Designing a minibinder against ribonuclease VapC

An aspartate lies beside a hydrophobic patch on the target, ribonuclease VapC from Pseudomonadota, giving this mostly helical site an acidic edge. All structures and outcomes described here are computed predictions, plausible but untested by experiment.

Target sequence: MTLVVDASVACKWFIAEANTADAEALLVGGSLLLAPDLIVPEVCNVACLKLRRGEIASDQAAAMVDGLPDLFDELVPSVQLAGRAFAIASTLAHPAYDCFYLALAELRGMRLVTADRRLLGRLARTPWARLLVDLGNGAIGTS

Starting binder, 87 residues: MEEELLDKAVDIFFSLPESEEESGRPSLAFFLLIILVKRLMKRRERTPAKAVLREFIKFIERFGSGDRSDRRIRRLERLLRRLDRED

That aspartate is the target's D70, which pairs with R39 on the binder's second helix. The same binder helix lays F30, F31, I34 and I35 across the patch, while the fourth helix meets the target between A21 and G30. Each round makes one change to the template, meaning the best design so far.

In round 1, R71Y may render the binder about as potent at binding the target as the template, by prediction. The arginine, on the fourth helix, has no steady partner, whereas tyrosine rests on target A21 and hydrogen-bonds to its backbone. Binder F31 also shifts from target F14, A63 and G67 to W13, E24 and L27. The rearrangement brings no net gain, and the template stays.

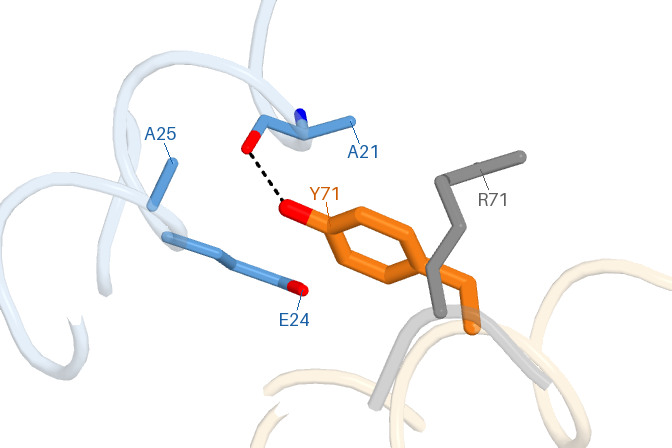
R71Y, with the old side chain in gray, the new one in orange, and target A21, E24 and A25 in blue. Here and below, any dashes link polar atoms that lie close in one sampled model; a bond that most other predictions lack is treated as absent in the text.

In the K38L variant, the binder's predicted hold on the target is weaker. The lysine, on the second helix, leans against target L71, and with leucine the binder cannot be placed reliably. A long, flexible chain with a charged tip may suit the border of the patch better than a branched hydrophobic one.

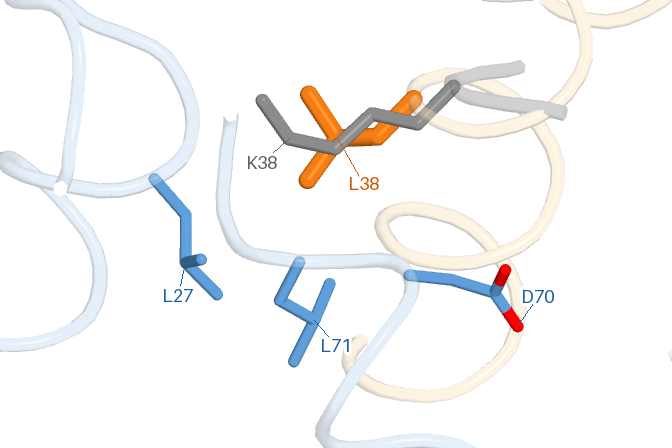
K38L laid onto the template's pose, with target L27, D70 and L71.

Should the binder carry R39E, its affinity for the target is expected to fall. The change removes the salt bridge to target D70 and leaves the binding mode uncertain. Losing that pairing is the likely cause, perhaps compounded by setting one acid against another.

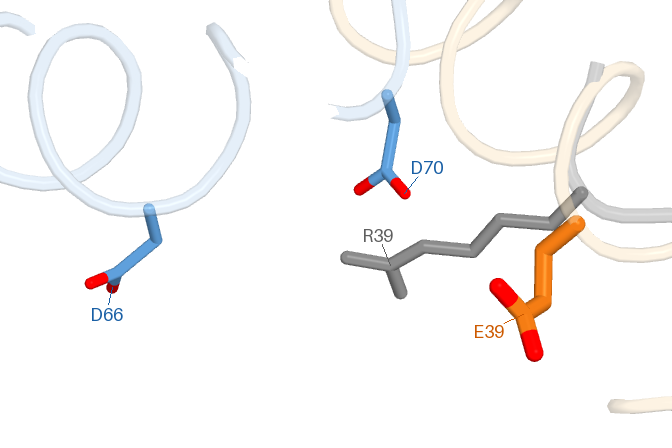
R39E superimposed on the template's pose, beside target D66 and D70.

In silico, the K42E variant's affinity declines relative to the template. The lysine, further along the second helix, hydrogen-bonds to the backbone of target D70 and F72. Glutamate cannot donate such bonds, which may be why no dependable complex emerges.

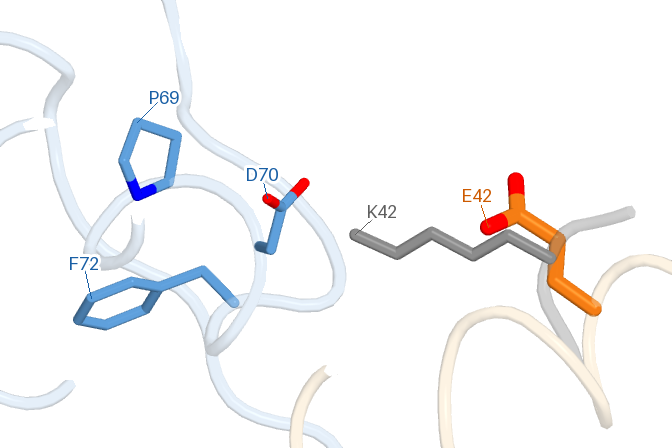
K42E near target P69, D70 and F72.

Grafting L79Q onto the template leaves its modelled grip about the same. The leucine, on the fourth helix, only grazes target V28, while glutamine settles against it. The closer contact brings no evident benefit, so leucine stays.

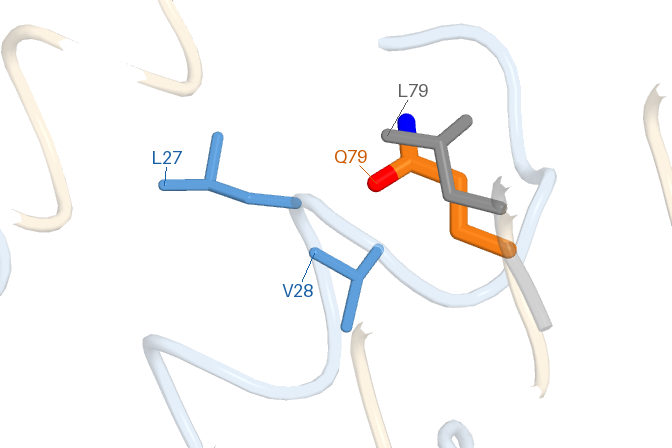
L79Q with target L27 and V28.

F30Q is predicted to render the binder less potent at binding the target. The phenylalanine lies against target E24 and V28, and the glutamine variant finds no convincing placement. A smaller, polar side chain probably cannot replace the ring's nonpolar surface.

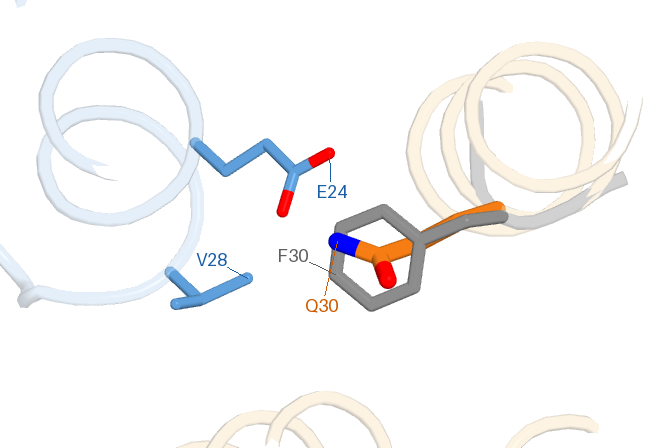
F30Q beside target E24 and V28.

In the R82M variant, the binder's computed hold is essentially unchanged. Methionine keeps the fourth helix's contact with target G30 but gives up arginine's hydrogen bond to the backbone of target G29, while binder F31 picks up target W13. The bond to this loop appears dispensable, though the change is not kept.

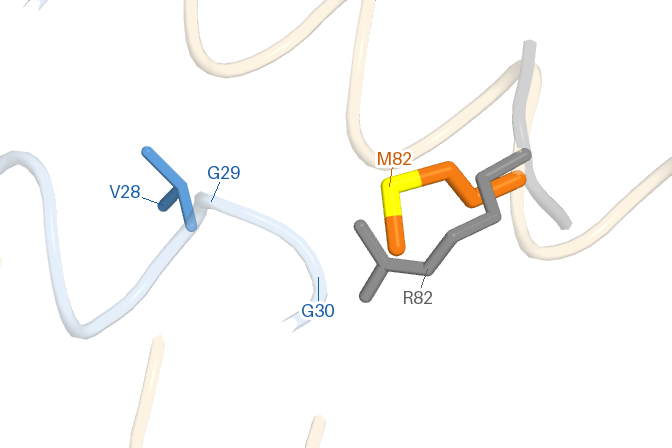
R82M with target V28, G29 and G30.

Should the binder carry R71W, its predicted affinity will fall. The arginine has no lasting contact to lose, yet the variant's position on the target becomes uncertain. The contacts do not explain why tryptophan fares worse than tyrosine here.

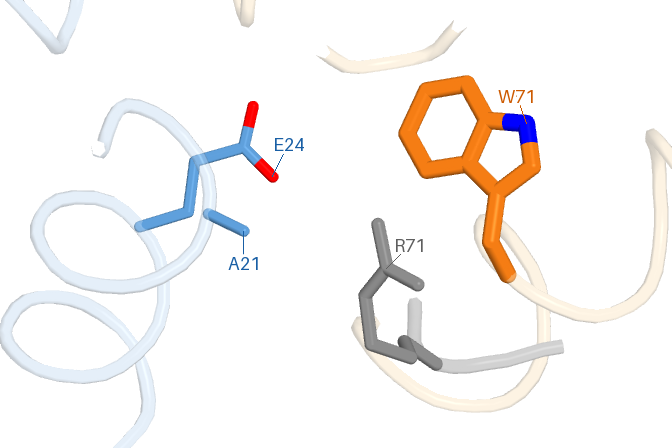
R71W laid onto the template's pose, near target A21 and E24.

In silico, K42S lowers affinity relative to the template. Serine is probably too short to reach the backbone of target D70 and F72, and no reliable complex forms. Together with K42E, this suggests that losing the lysine is costly even when no negative charge is added.

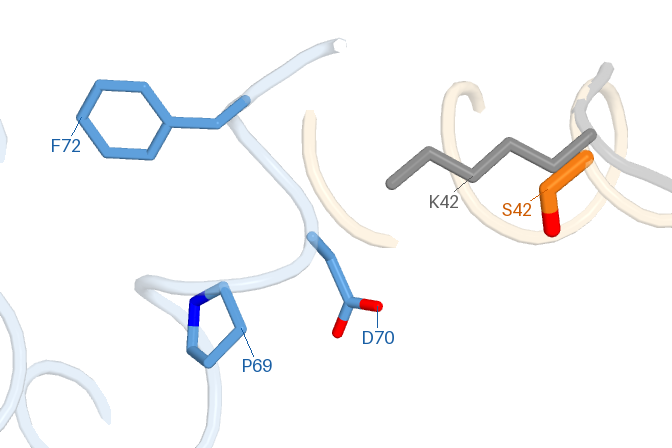
K42S beside target P69, D70 and F72.

Grafting R39D onto the template loosens its predicted grip. As with glutamate, the salt bridge to target D70 is lost and the docking is uncertain, so shortening the acid offers no rescue. The starting design remains the template.

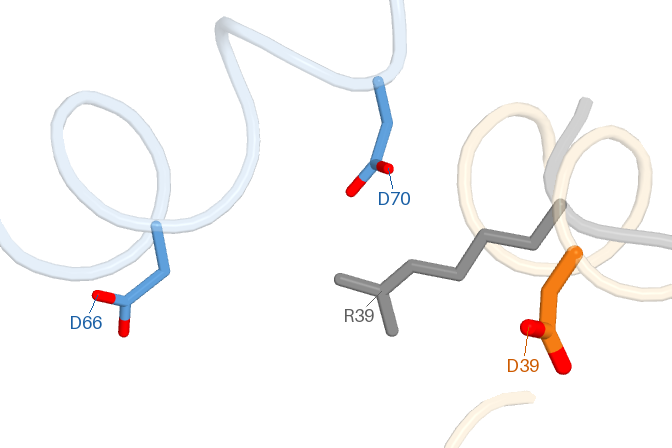
R39D overlaid on the template's pose, with target D66 and D70.

R72H may render the binder more potent at binding the target, according to the prediction. On the fourth helix, a salt bridge to target E24 becomes a hydrogen bond from the more compact histidine. Binder F31 also moves from target F14, A63 and G67 to W13, E24 and L27, but the same move accompanies R71Y without benefit, so the histidine's own fit is the likelier cause. This variant becomes the template.

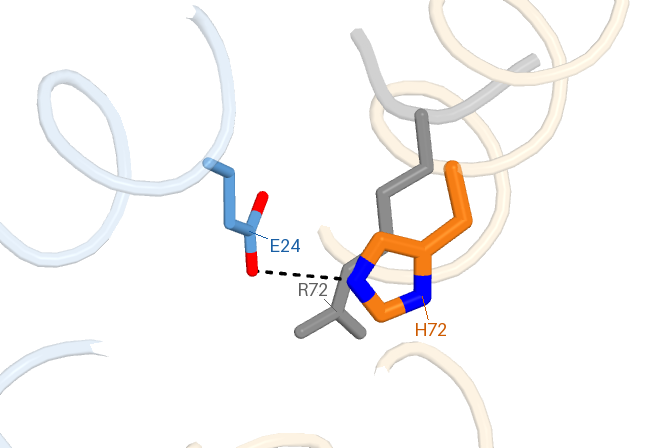
R72H next to target E24.

In the R39V variant, the binder's modelled hold is far weaker than the new template's. Valine cannot pair with target D70, and the binder has no well-defined placement. Since neutral and acidic replacements all lose ground, the common cause appears to be the loss of arginine's charge and reach.

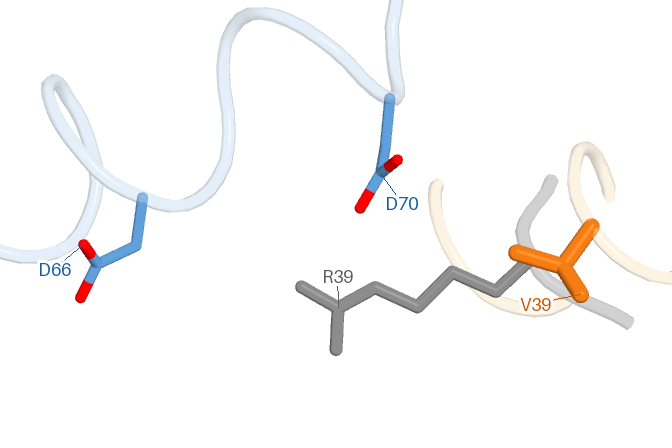
R39V with target D66 and D70.

Should the binder carry L28F, its affinity is expected to hold steady. The leucine, early in the second helix, touches target D59, and phenylalanine extends to target Q60 and A63 as well. Binder S27 gains a hydrogen bond to target E24, and binder K42 gains one to the backbone of target P69. These extra contacts bring no clear advantage, and leucine is retained.

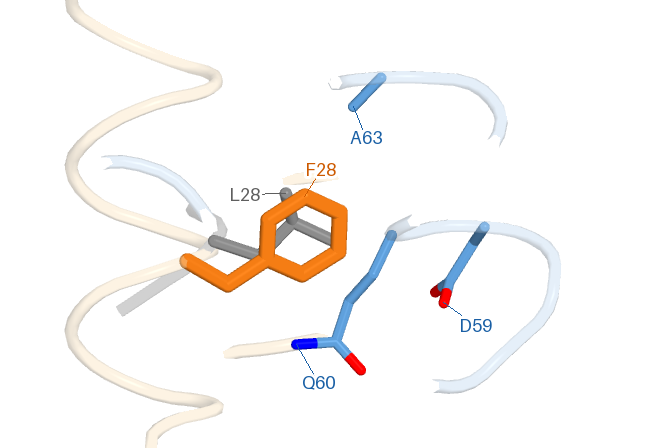
L28F near target D59, Q60 and A63.

In silico, the R75Y variant's affinity improves over the template. The arginine, on the fourth helix, hydrogen-bonds to the backbone of target A21, lies against target A21, E24, A25 and V28, and forms a salt bridge with that E24. Tyrosine loses the salt bridge and the packing against A21 but keeps the rest. Its rigid ring may cover this largely nonpolar helix face better while still supplying a hydrogen bond. R75Y joins R72H in the template.

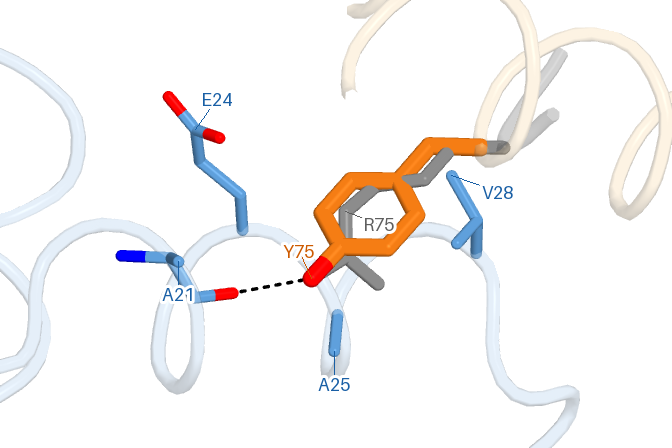
R75Y with target A21, E24, A25 and V28.

Grafting L79M onto the template leaves its predicted grip much as it is. Leucine now rests on target V28, and methionine does likewise. Binder F31 gains contact with target F14, and binder R82 bonds to the backbone of target V28, with no net effect. The change is dropped.

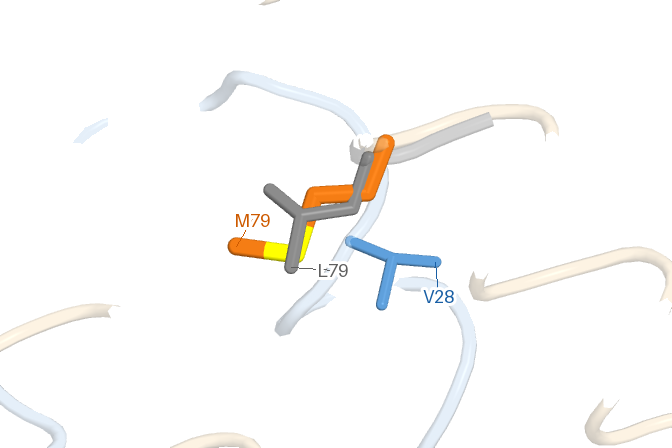
L79M beside target V28.

F31T is predicted to render the binder far more potent at binding the target. In the template, this second-helix phenylalanine lies against target W13, E24 and L27. Threonine instead nestles against target W13 and F14 and hydrogen-bonds to the tryptophan's backbone, while binder I35 gains contact with target F14. The smaller side chain plausibly lets the helix seat better, with its hydroxyl fixing the position. F31T is carried forward.

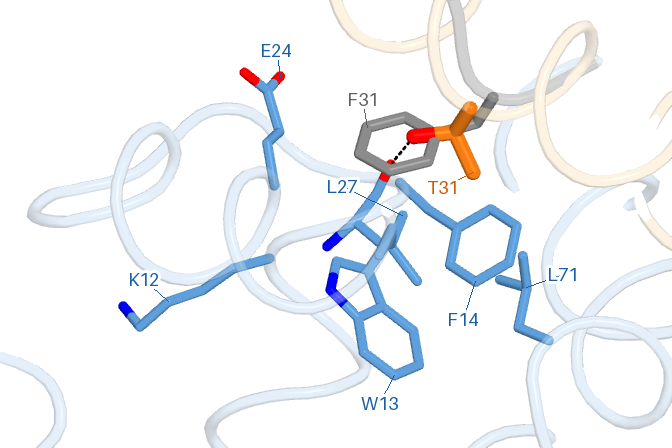
F31T among target K12, W13, F14, E24, L27 and L71.

In the I35V variant, the binder's computed hold is about the same. Valine, one carbon smaller, keeps the second helix's contacts with target G67, D70 and L71 but no longer reaches target F14. That contact therefore seems unlikely to account for the gain from F31T. Isoleucine stays.

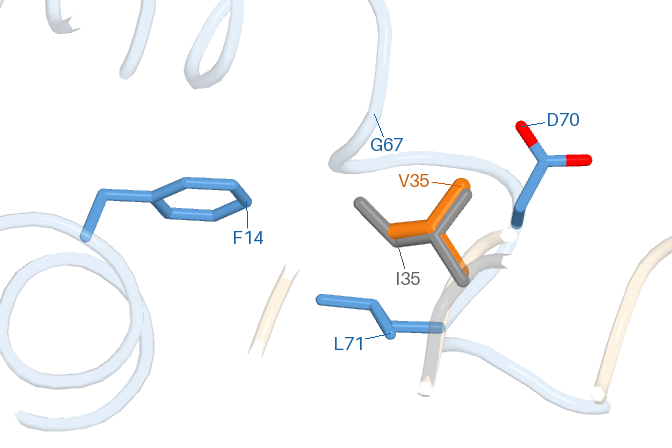
I35V with target F14, G67, D70 and L71.

Should the binder carry L79Y, its modelled affinity will stay level. Tyrosine meets target V28 just as leucine does, and its ring finds no further partner. The template is unchanged.

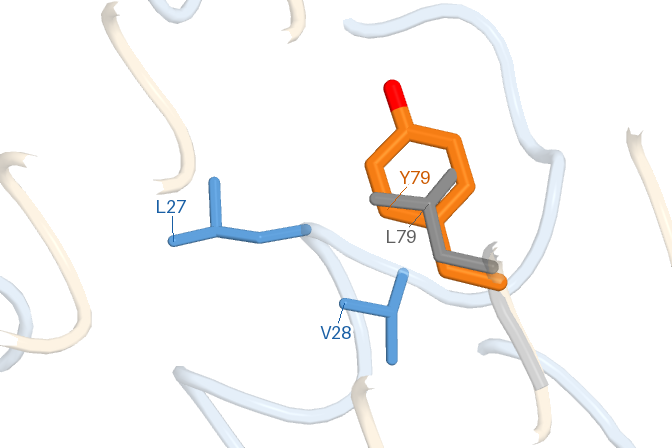
L79Y near target L27 and V28.

The best design overall combines F31T, R72H and R75Y. It is predicted to bind far better than the starting design, and its interface is modelled with confidence.

Final binder: MEEELLDKAVDIFFSLPESEEESGRPSLAFTLLIILVKRLMKRRERTPAKAVLREFIKFIERFGSGDRSDRHIRYLERLLRRLDRED

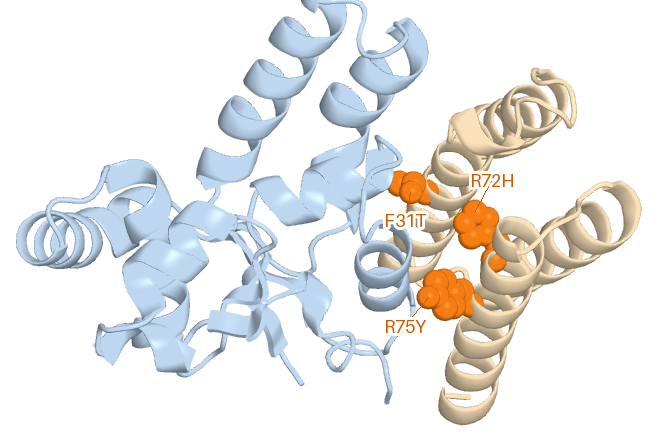
The whole final complex, with the target in pale blue, the binder in pale orange, and the side chains changed by F31T, R72H and R75Y as orange spheres.

The predictions favor a binder whose second helix covers the target's hydrophobic patch and secures its acidic edge. Binder position 31 does best with threonine, small and able to bond to the backbone of target W13, flanked by an aromatic F30 and aliphatic residues at 34 and 35. At the edge, long, positively charged side chains are favored: binder K38 against target L71, R39 paired with target D70, and K42 bonded to the backbone of target D70 and F72. On the fourth helix, the preference is for histidine at 72, bonding to target E24, and tyrosine at 75, spanning target A21 to V28.

Binder positions 28, 35, 79 and 82 tolerate the replacements tried, and added contacts alone do not ensure a predicted gain. The changes to avoid in the binder are an acid or valine at 39, glutamate or serine at 42, leucine at 38, glutamine at 30 and tryptophan at 71.